Target sequence (NIPSNAP domain-containing protein): MLTCIIRYDIDPTKRAAFEQYARNWGQCIPRNGADLIGYFSPREGSSTLAYGIYNIDDLAAYERYRASLAADPLGRENYEFAMTEKFIRAEDRTWLARVDQG

Starting binder, a nanobody (VHH): ELQLVESGGGLVQAGGSLTVSCAASGFTLSSYIMHWSRQAPGKERELVATITKRGQTAYADTVKGRFTISRDNAKNTLYLQMNSLKPEDTAMYYCAREEGPFAEPDYWGQGTQVTVSG

The two are predicted to dock like this:
């Protein structure tokens, strides 16, 4: 299992738009095969730091997920929303392994 | 103009090693998430390795511990070091640049053939 953390640097004047983007992904991500942990917008300290976090079984599942997402009209619209409204200034992805709490 | 040119494929014995390369032009390779994928005859394309903008890597379970993705920013070239090769690693190997959240990268190279005998 891989955990994908997406770190966002958002325009602090457009937080409401980012939050709608996050709600849209909240619908798309689970129905296209990823286990969404959550989206998180700025609260205290930083006004620009946000996260989206999901689990995926492996890179094969990731590739299938991205293909399924490309066929999802809301996924397409949400990507275009971000490209048009420019509330995301930078985006970075990190692959993590969940530490077993055994 | 964007180009990705793979090279370094060939015939290798099982248990051997091979490095394939992908020369990029028209863009700065380290500004994008890059992939190596492979496709064997009669099989679907498989994403085998990825490297992020910061240089973090992830691998398919089928190659983990045997393959290493890397890049040389001075040469604008992506690499895949393949060790302990098996006949099931026989495939055409492609590099690709990730565009957005979707599976269809805007650009793939033409591929380089790796054939593992034994």
């Amino acid at each position: 299992m891989l955990t994908c953390i997406i770190r966002y640097d958002i325009d602090p004047t457009k937080r409401a738009a980012f939050e709608q983007y996050a709600r849209n992904w909240g619908q798309c991500i689970p129905r296209n095969g990823a286990d969404l942990i959550g989206y998180f917008s700025p609260r205290e300290g930083s006004s620009t730091l946000a996260y989206g976090i999901y689990n995926i079984d492996d890179l094969a599942a990731y590739e299938r997920y991205r293909a399924s997402l490309a066929a999802d009209p809301l996924g397409r619209e949400n990507y275009e929303f971000a490209m048009t409204e420019k509330f995301i200034r930078a985006e970075d992805r990190t692959w993590l392994a969940r530490v077993d709490q055994g | 103009e964007l180009q990705l040119v793979e090279s370094g494929g060939g015939l290798v014995q099982a248990g051997g090693s091979l490095t394939v390369s992908c020369a990029a032009s028209g863009f700065t390779l380290s500004s994008y998430i890059m992939h190596w994928s492979r496709q064997a005859p009669g099989k679907e394309r498989e994403l085998v390795a990825t490297i992020t903008k910061r240089g973090q890597t992830a691998y398919a379970d089928t190659v983990k511990g045997r393959f290493t993705i890397s890049r040389d920013n001075a040469k604008n070239t992506l690499y895949l070091q393949m060790n302990s090769l098996k006949p099931e690693d026989t495939a055409m190997y492609y590099c690709a640049r990730e565009e957005g959240p979707f599976a269809e990268p805007d650009y793939w190279g033409q591929g380089t053939q790796v054939t593992v005998s034994g």

The site spans a helical surface of the target, including W25, L59, Y62, R66, R76 and Y79, and a strand running from E91 to W95. It mixes aromatic and aliphatic side chains with several charged ones. In the starting design, the nanobody's CDR3 lies mainly against the helices, CDR1 and CDR2 meet the strand, and CDR2 and the framework cover target L59.

Structures and outcomes alike are computed, so every change in binding described here is a prediction rather than a measurement. Each mutant is built on and compared with the incumbent, the best design up to that point. Numbering is sequential along each chain and follows no antibody scheme. Residues belong to the binder unless assigned to the target.

## Mutant 1: Y59A

Y59A is expected to leave affinity about the same. This CDR2 position only grazes target L59, whether it holds tyrosine or alanine, which suggests that the ring contributes little. Framework L47 loses its packing on target L59 at no evident cost. The starting design remains the incumbent.

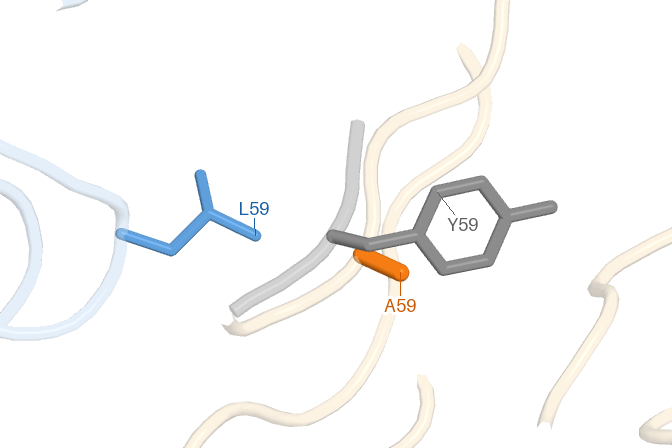
Y59A beside target L59, with the old side chain in gray, the new one in orange and the target in blue. The close-ups each come from a single predicted structure, whose polar contacts are dashed; some don't hold up in repeat predictions, and the text doesn't count them.

## Mutant 2: H35T/P105N

H35T/P105N is expected to enhance affinity, and both replacements are carried forward. Their own contacts are marginal: position 35 in CDR1 gives up a faint touch on target R66, and N105 in CDR3 just reaches target Y79. Nearby, G100 gains a backbone hydrogen bond and D106 a salt bridge to target R66, while A103 stops packing on target R66 and A67. The benefit may come from CDR3 settling differently around that arginine, though neither replacement can be credited alone.

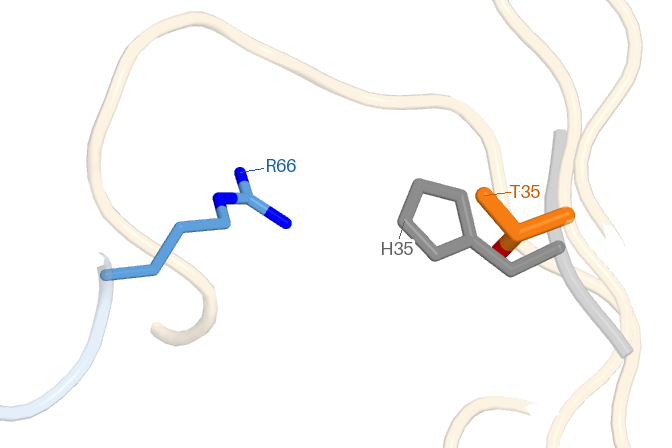
H35T with target R66.

## Mutant 3: E98Q/N105P

E98Q/N105P is expected to reduce affinity sharply. In the incumbent, E98 forms salt bridges with target R66 and R93 and a hydrogen bond with target Y62. The mutant cannot be placed reliably on the target. Since the starting design accommodates P105, loss of the negative charge is the likelier cause, but the pair does not isolate it.

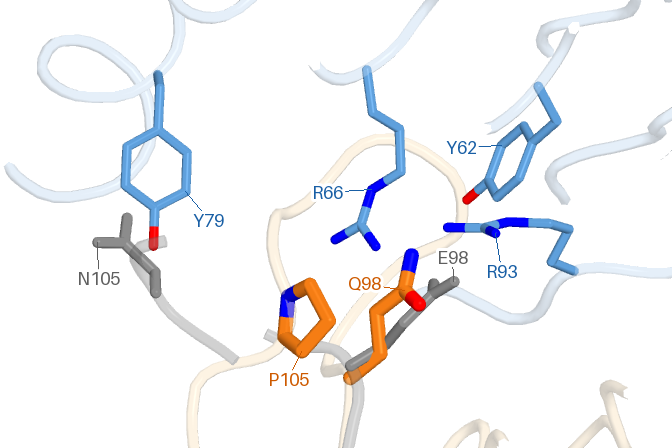
E98Q/N105P laid onto the incumbent's pose, with target Y62, R66, Y79 and R93.

## Mutant 4: P101D/F102Y

For P101D/F102Y, reduced affinity is expected. P101 packs on target W25 and Y79, whereas aspartate contacts target Y54 and Y65 and pairs with target R93. Y102 keeps most of the phenylalanine's contacts but loses target L69. The new polar interactions, including a hydrogen bond from N105 to target Y79, apparently fail to make up for the lost nonpolar packing.

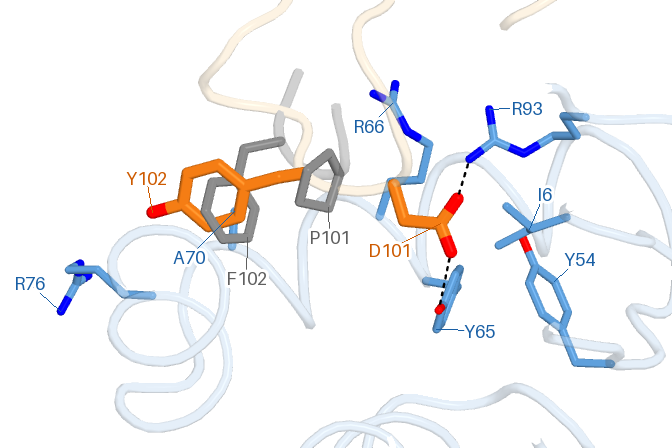
P101D/F102Y among target Y54, Y65, R66, A70, R76 and R93.

## Mutant 5: I33E/E98Y

I33E/E98Y is expected to have little effect on affinity and is not retained. Y98 gives up the glutamate's salt bridges but lies against target R66 and R93, hydrogen bonding to the latter. E33 turns a packing contact with target R93 into a salt bridge, while T50 loses target L59 and W95. An acid at 33 may partly stand in for the one removed from 98.

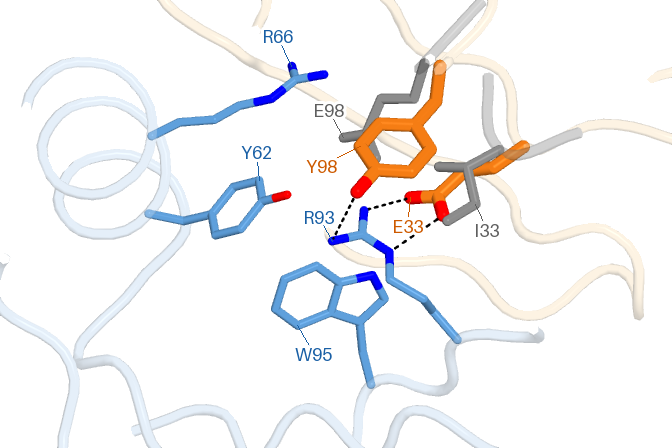
I33E/E98Y with target Y62, R66, R93 and W95.

## Mutant 6: P101M/E104G

The pair P101M/E104G is expected to reduce affinity. Methionine retains the contact with target W25 and the backbone hydrogen bond to target R66, but exchanges target Y79 for L69. Glycine removes the salt bridge from position 104 to target R76. Either loss could matter, and both replacements may make CDR3 more flexible.

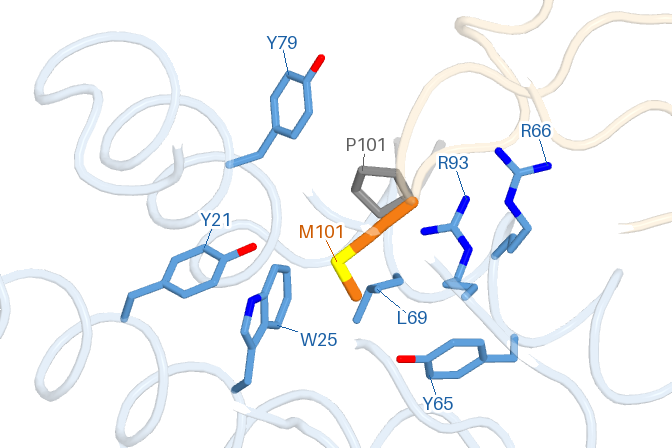
P101M near target W25, R66, L69 and Y79.

## Mutant 7: I33R

I33R is expected to reduce affinity greatly. Isoleucine rests against target R93, and with arginine in its place no dependable binding arrangement emerges. Repulsion between the positive side chains is a plausible cause, perhaps with crowding, and fits the tolerance of glutamate here in I33E/E98Y.

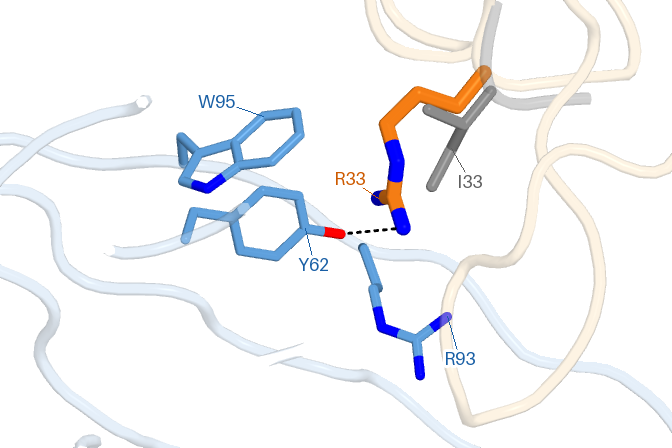
I33R with target Y62, R93 and W95.

## Mutant 8: A58F/P101Q

A large reduction in affinity is expected from A58F/P101Q. F58 keeps target L59 and reaches target L2 but loses target W95, while T50 comes away from target L59 and W95. Q101, like methionine, trades target Y79 for L69. Added bulk in CDR2 may compound the loss of proline, despite new contacts such as a salt bridge from K53 to target D92.

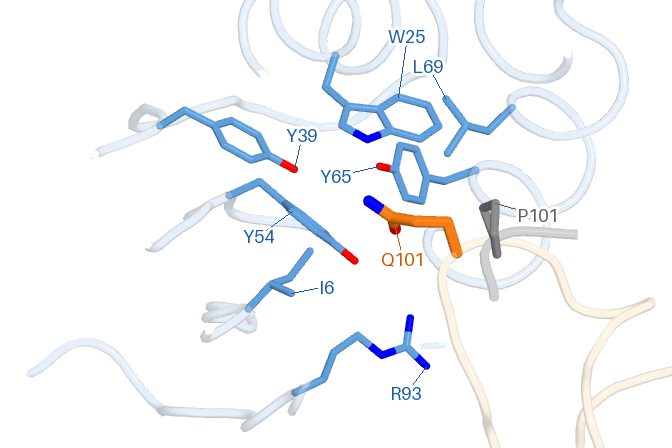
P101Q among target W25, Y54, Y65, L69 and R93.

## Mutant 9: G100Q/F102E

G100Q/F102E is expected to reduce affinity. Q100 packs on target Y79 but lacks the glycine's backbone hydrogen bond to target R66. E102 contacts target W25 and abandons the patch formed by target L69, A70, R76 and Y79, which probably suits a ring better than a carboxylate. P101 also loses target Y79, and E104 its salt bridge to target R76.

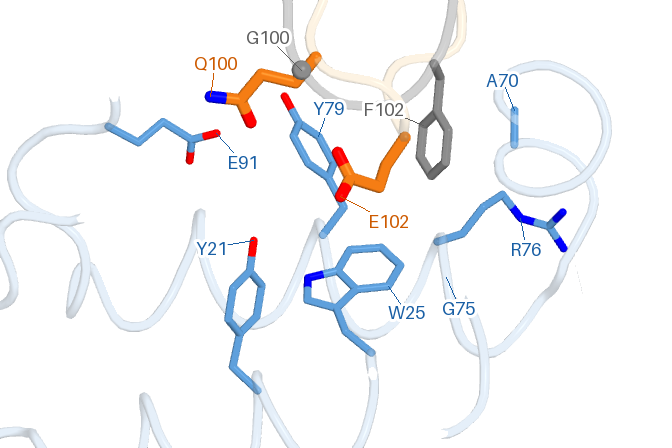
G100Q/F102E with target W25, A70, G75, R76 and Y79.

## Mutant 10: T50Y/E104D

With T50Y/E104D, affinity is expected to stay about level, so the incumbent stands. Y50 keeps target W95 and shifts from target L59 to Y62. D104 preserves the salt bridge to target R76, while F102 gains packing on target W25 and A103 on target R66. This comparison alone cannot distinguish neutral replacements from opposing ones.

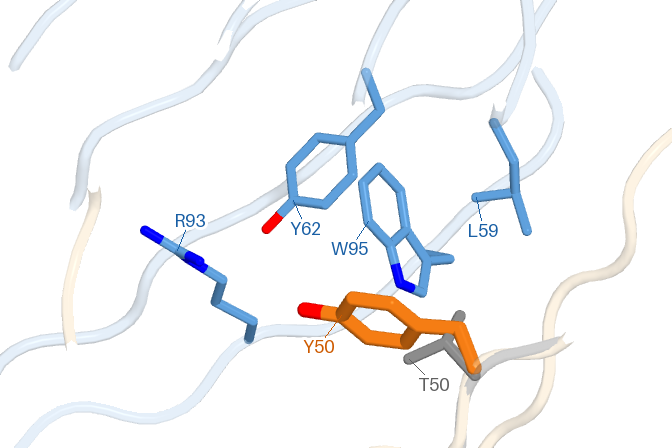
T50Y beside target L59, Y62, R93 and W95.

## Mutant 11: K53H/E99M

Together, K53H/E99M is expected to reduce affinity. K53 donates a hydrogen bond to the backbone of target E91, whereas the shorter histidine merely brushes target T94. Position 99 loses only a glancing contact with target Y79. The missing bond to the strand is the more visible explanation, although removing the charge at 99 may also count.

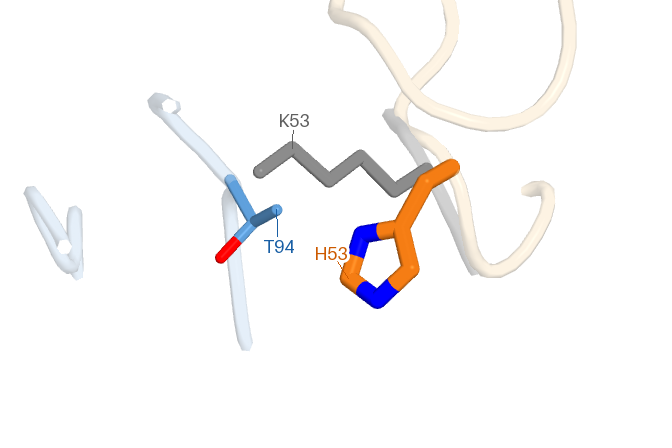
K53H with target T94, the old binder laid onto the new pose.

## Mutant 12: E99A/D106N

Reduced affinity is expected for E99A/D106N. Position 99 stays at the fringe of target Y79, while the salt bridge from 106 to target R66 becomes a hydrogen bond. Both replacements remove negative charge from CDR3, which probably makes it a poorer match for this arginine-rich surface.

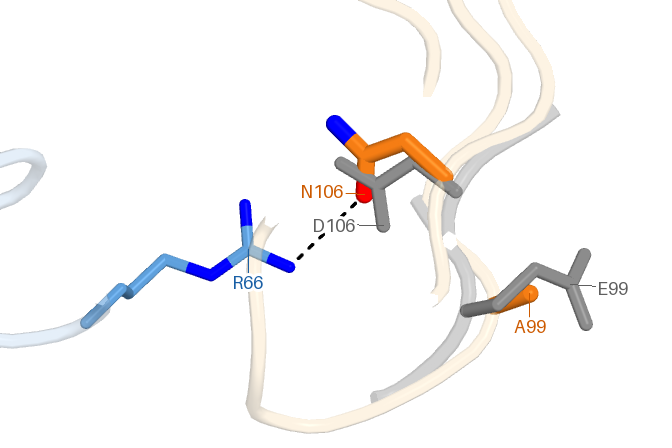
E99A/D106N with target R66.

## Mutant 13: Y59F/P101N

Y59F/P101N is expected to reduce affinity. F59 is as peripheral as the tyrosine. N101 keeps the backbone hydrogen bond to target R66 but packs on target L69 instead of W25 and Y79. Because position 59 tolerates even alanine in the starting design, loss of the proline is the more probable cause.

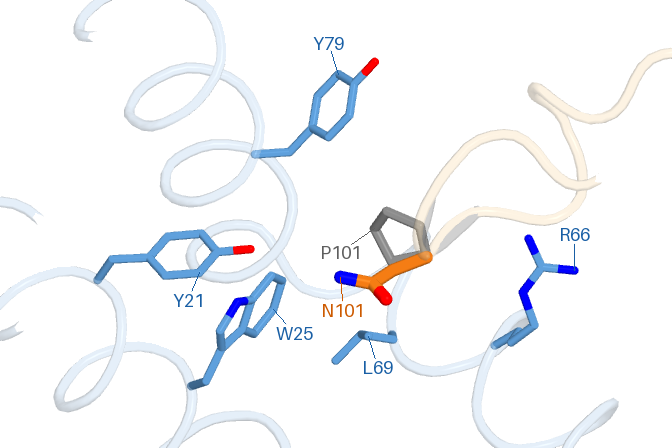
P101N near target W25, R66, L69 and Y79.

## Mutant 14: Q56Y/F102I

The combination Q56Y/F102I is expected to reduce affinity. Y56 still lies against target T94 but lacks the hydrogen bond to the backbone of target W95, and I102 no longer reaches target L69. R54 loses its salt bridge to target D92, although K53 gains contacts with target E91 and D92. The cost could arise in either loop.

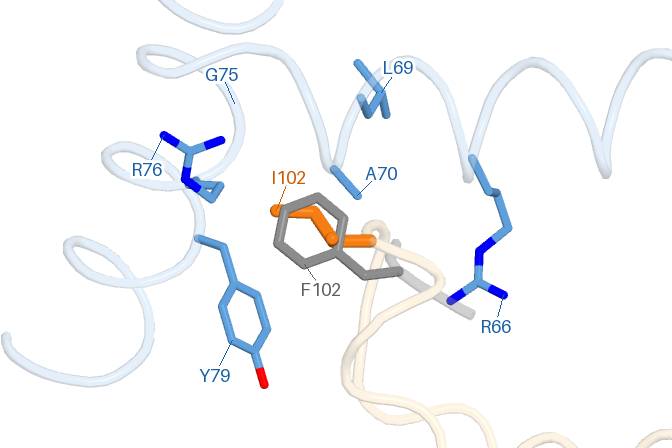
F102I among target L69, A70, G75, R76 and Y79.

## Mutant 15: E104D

E104D alone is expected to enhance affinity, and this mutant becomes the incumbent. The salt bridge to target R76 persists, and the shorter side chain may draw the loop closer. F102 gains target W25, and A103 packs on target R66 and forms a backbone-to-backbone hydrogen bond with it, although L47 loses target Y62. The result suggests that T50Y offsets this benefit in mutant 10.

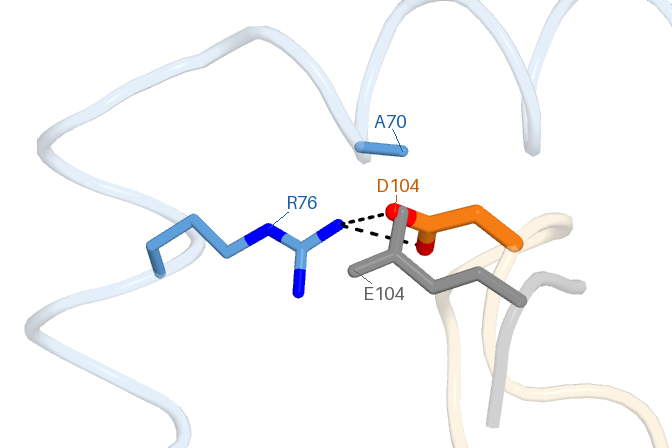
E104D with target A70 and R76.

## Mutant 16: E99D/A103P

E99D/A103P is expected to enhance affinity further, and both replacements are kept. D99 remains at the edge of the interface. P103 packs on target R66 and A67 as alanine does, but without the backbone hydrogen bond, and L47 regains target Y62. These contacts do not clearly explain the gain. Proline may stiffen the loop in its bound shape, but its effect is not separated from that of E99D.

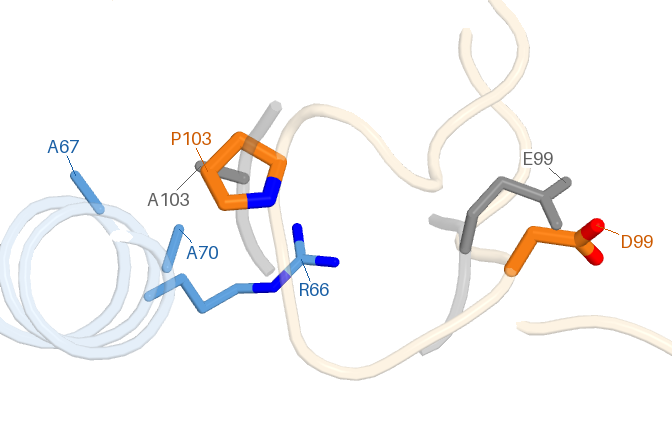
E99D/A103P with target R66, A67 and A70.

## The resulting design and the target's preferences

The best design overall carries H35T/E99D/A103P/E104D/P105N. It is expected to have much higher affinity than the starting design, and its interface is modelled with confidence.

Final sequence: ELQLVESGGGLVQAGGSLTVSCAASGFTLSSYIMTWSRQAPGKERELVATITKRGQTAYADTVKGRFTISRDNAKNTLYLQMNSLKPEDTAMYYCAREDGPFPDNDYWGQGTQVTVSG

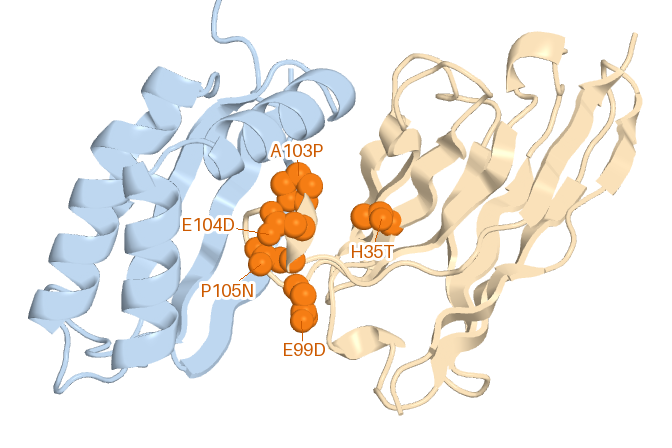
The final complex, with the target in pale blue, the binder in pale orange and the side chains that differ from the start as orange spheres.

The predictions favor an acidic CDR3 matched to the target's arginines: E98 between target R66 and R93, D106 on target R66, and aspartate in preference to glutamate at 104 for target R76. The backbone of residues 100 to 102 also engages target R66. Within this loop, they favor glycine at 100 followed by a nonpolar tip, with P101 on target W25 and Y79, F102 across the patch around target L69, and P103 on target R66 and A67. T35 with N105, and D99 with P103, are supported as pairs.

Outside CDR3, the favored arrangement has I33 against target R93, L47 on the helix bearing target L59, and the compact T50 and A58 over target L59 and W95. The long polar side chains of K53, R54 and Q56 meet the target's strand, while position 59 appears permissive.

The predictions argue most directly against arginine at 33. On the evidence of paired replacements, they also disfavor removing CDR3 acids without compensation, replacing P101 or F102, adding bulk at 58, and giving up hydrogen bonds to the strand.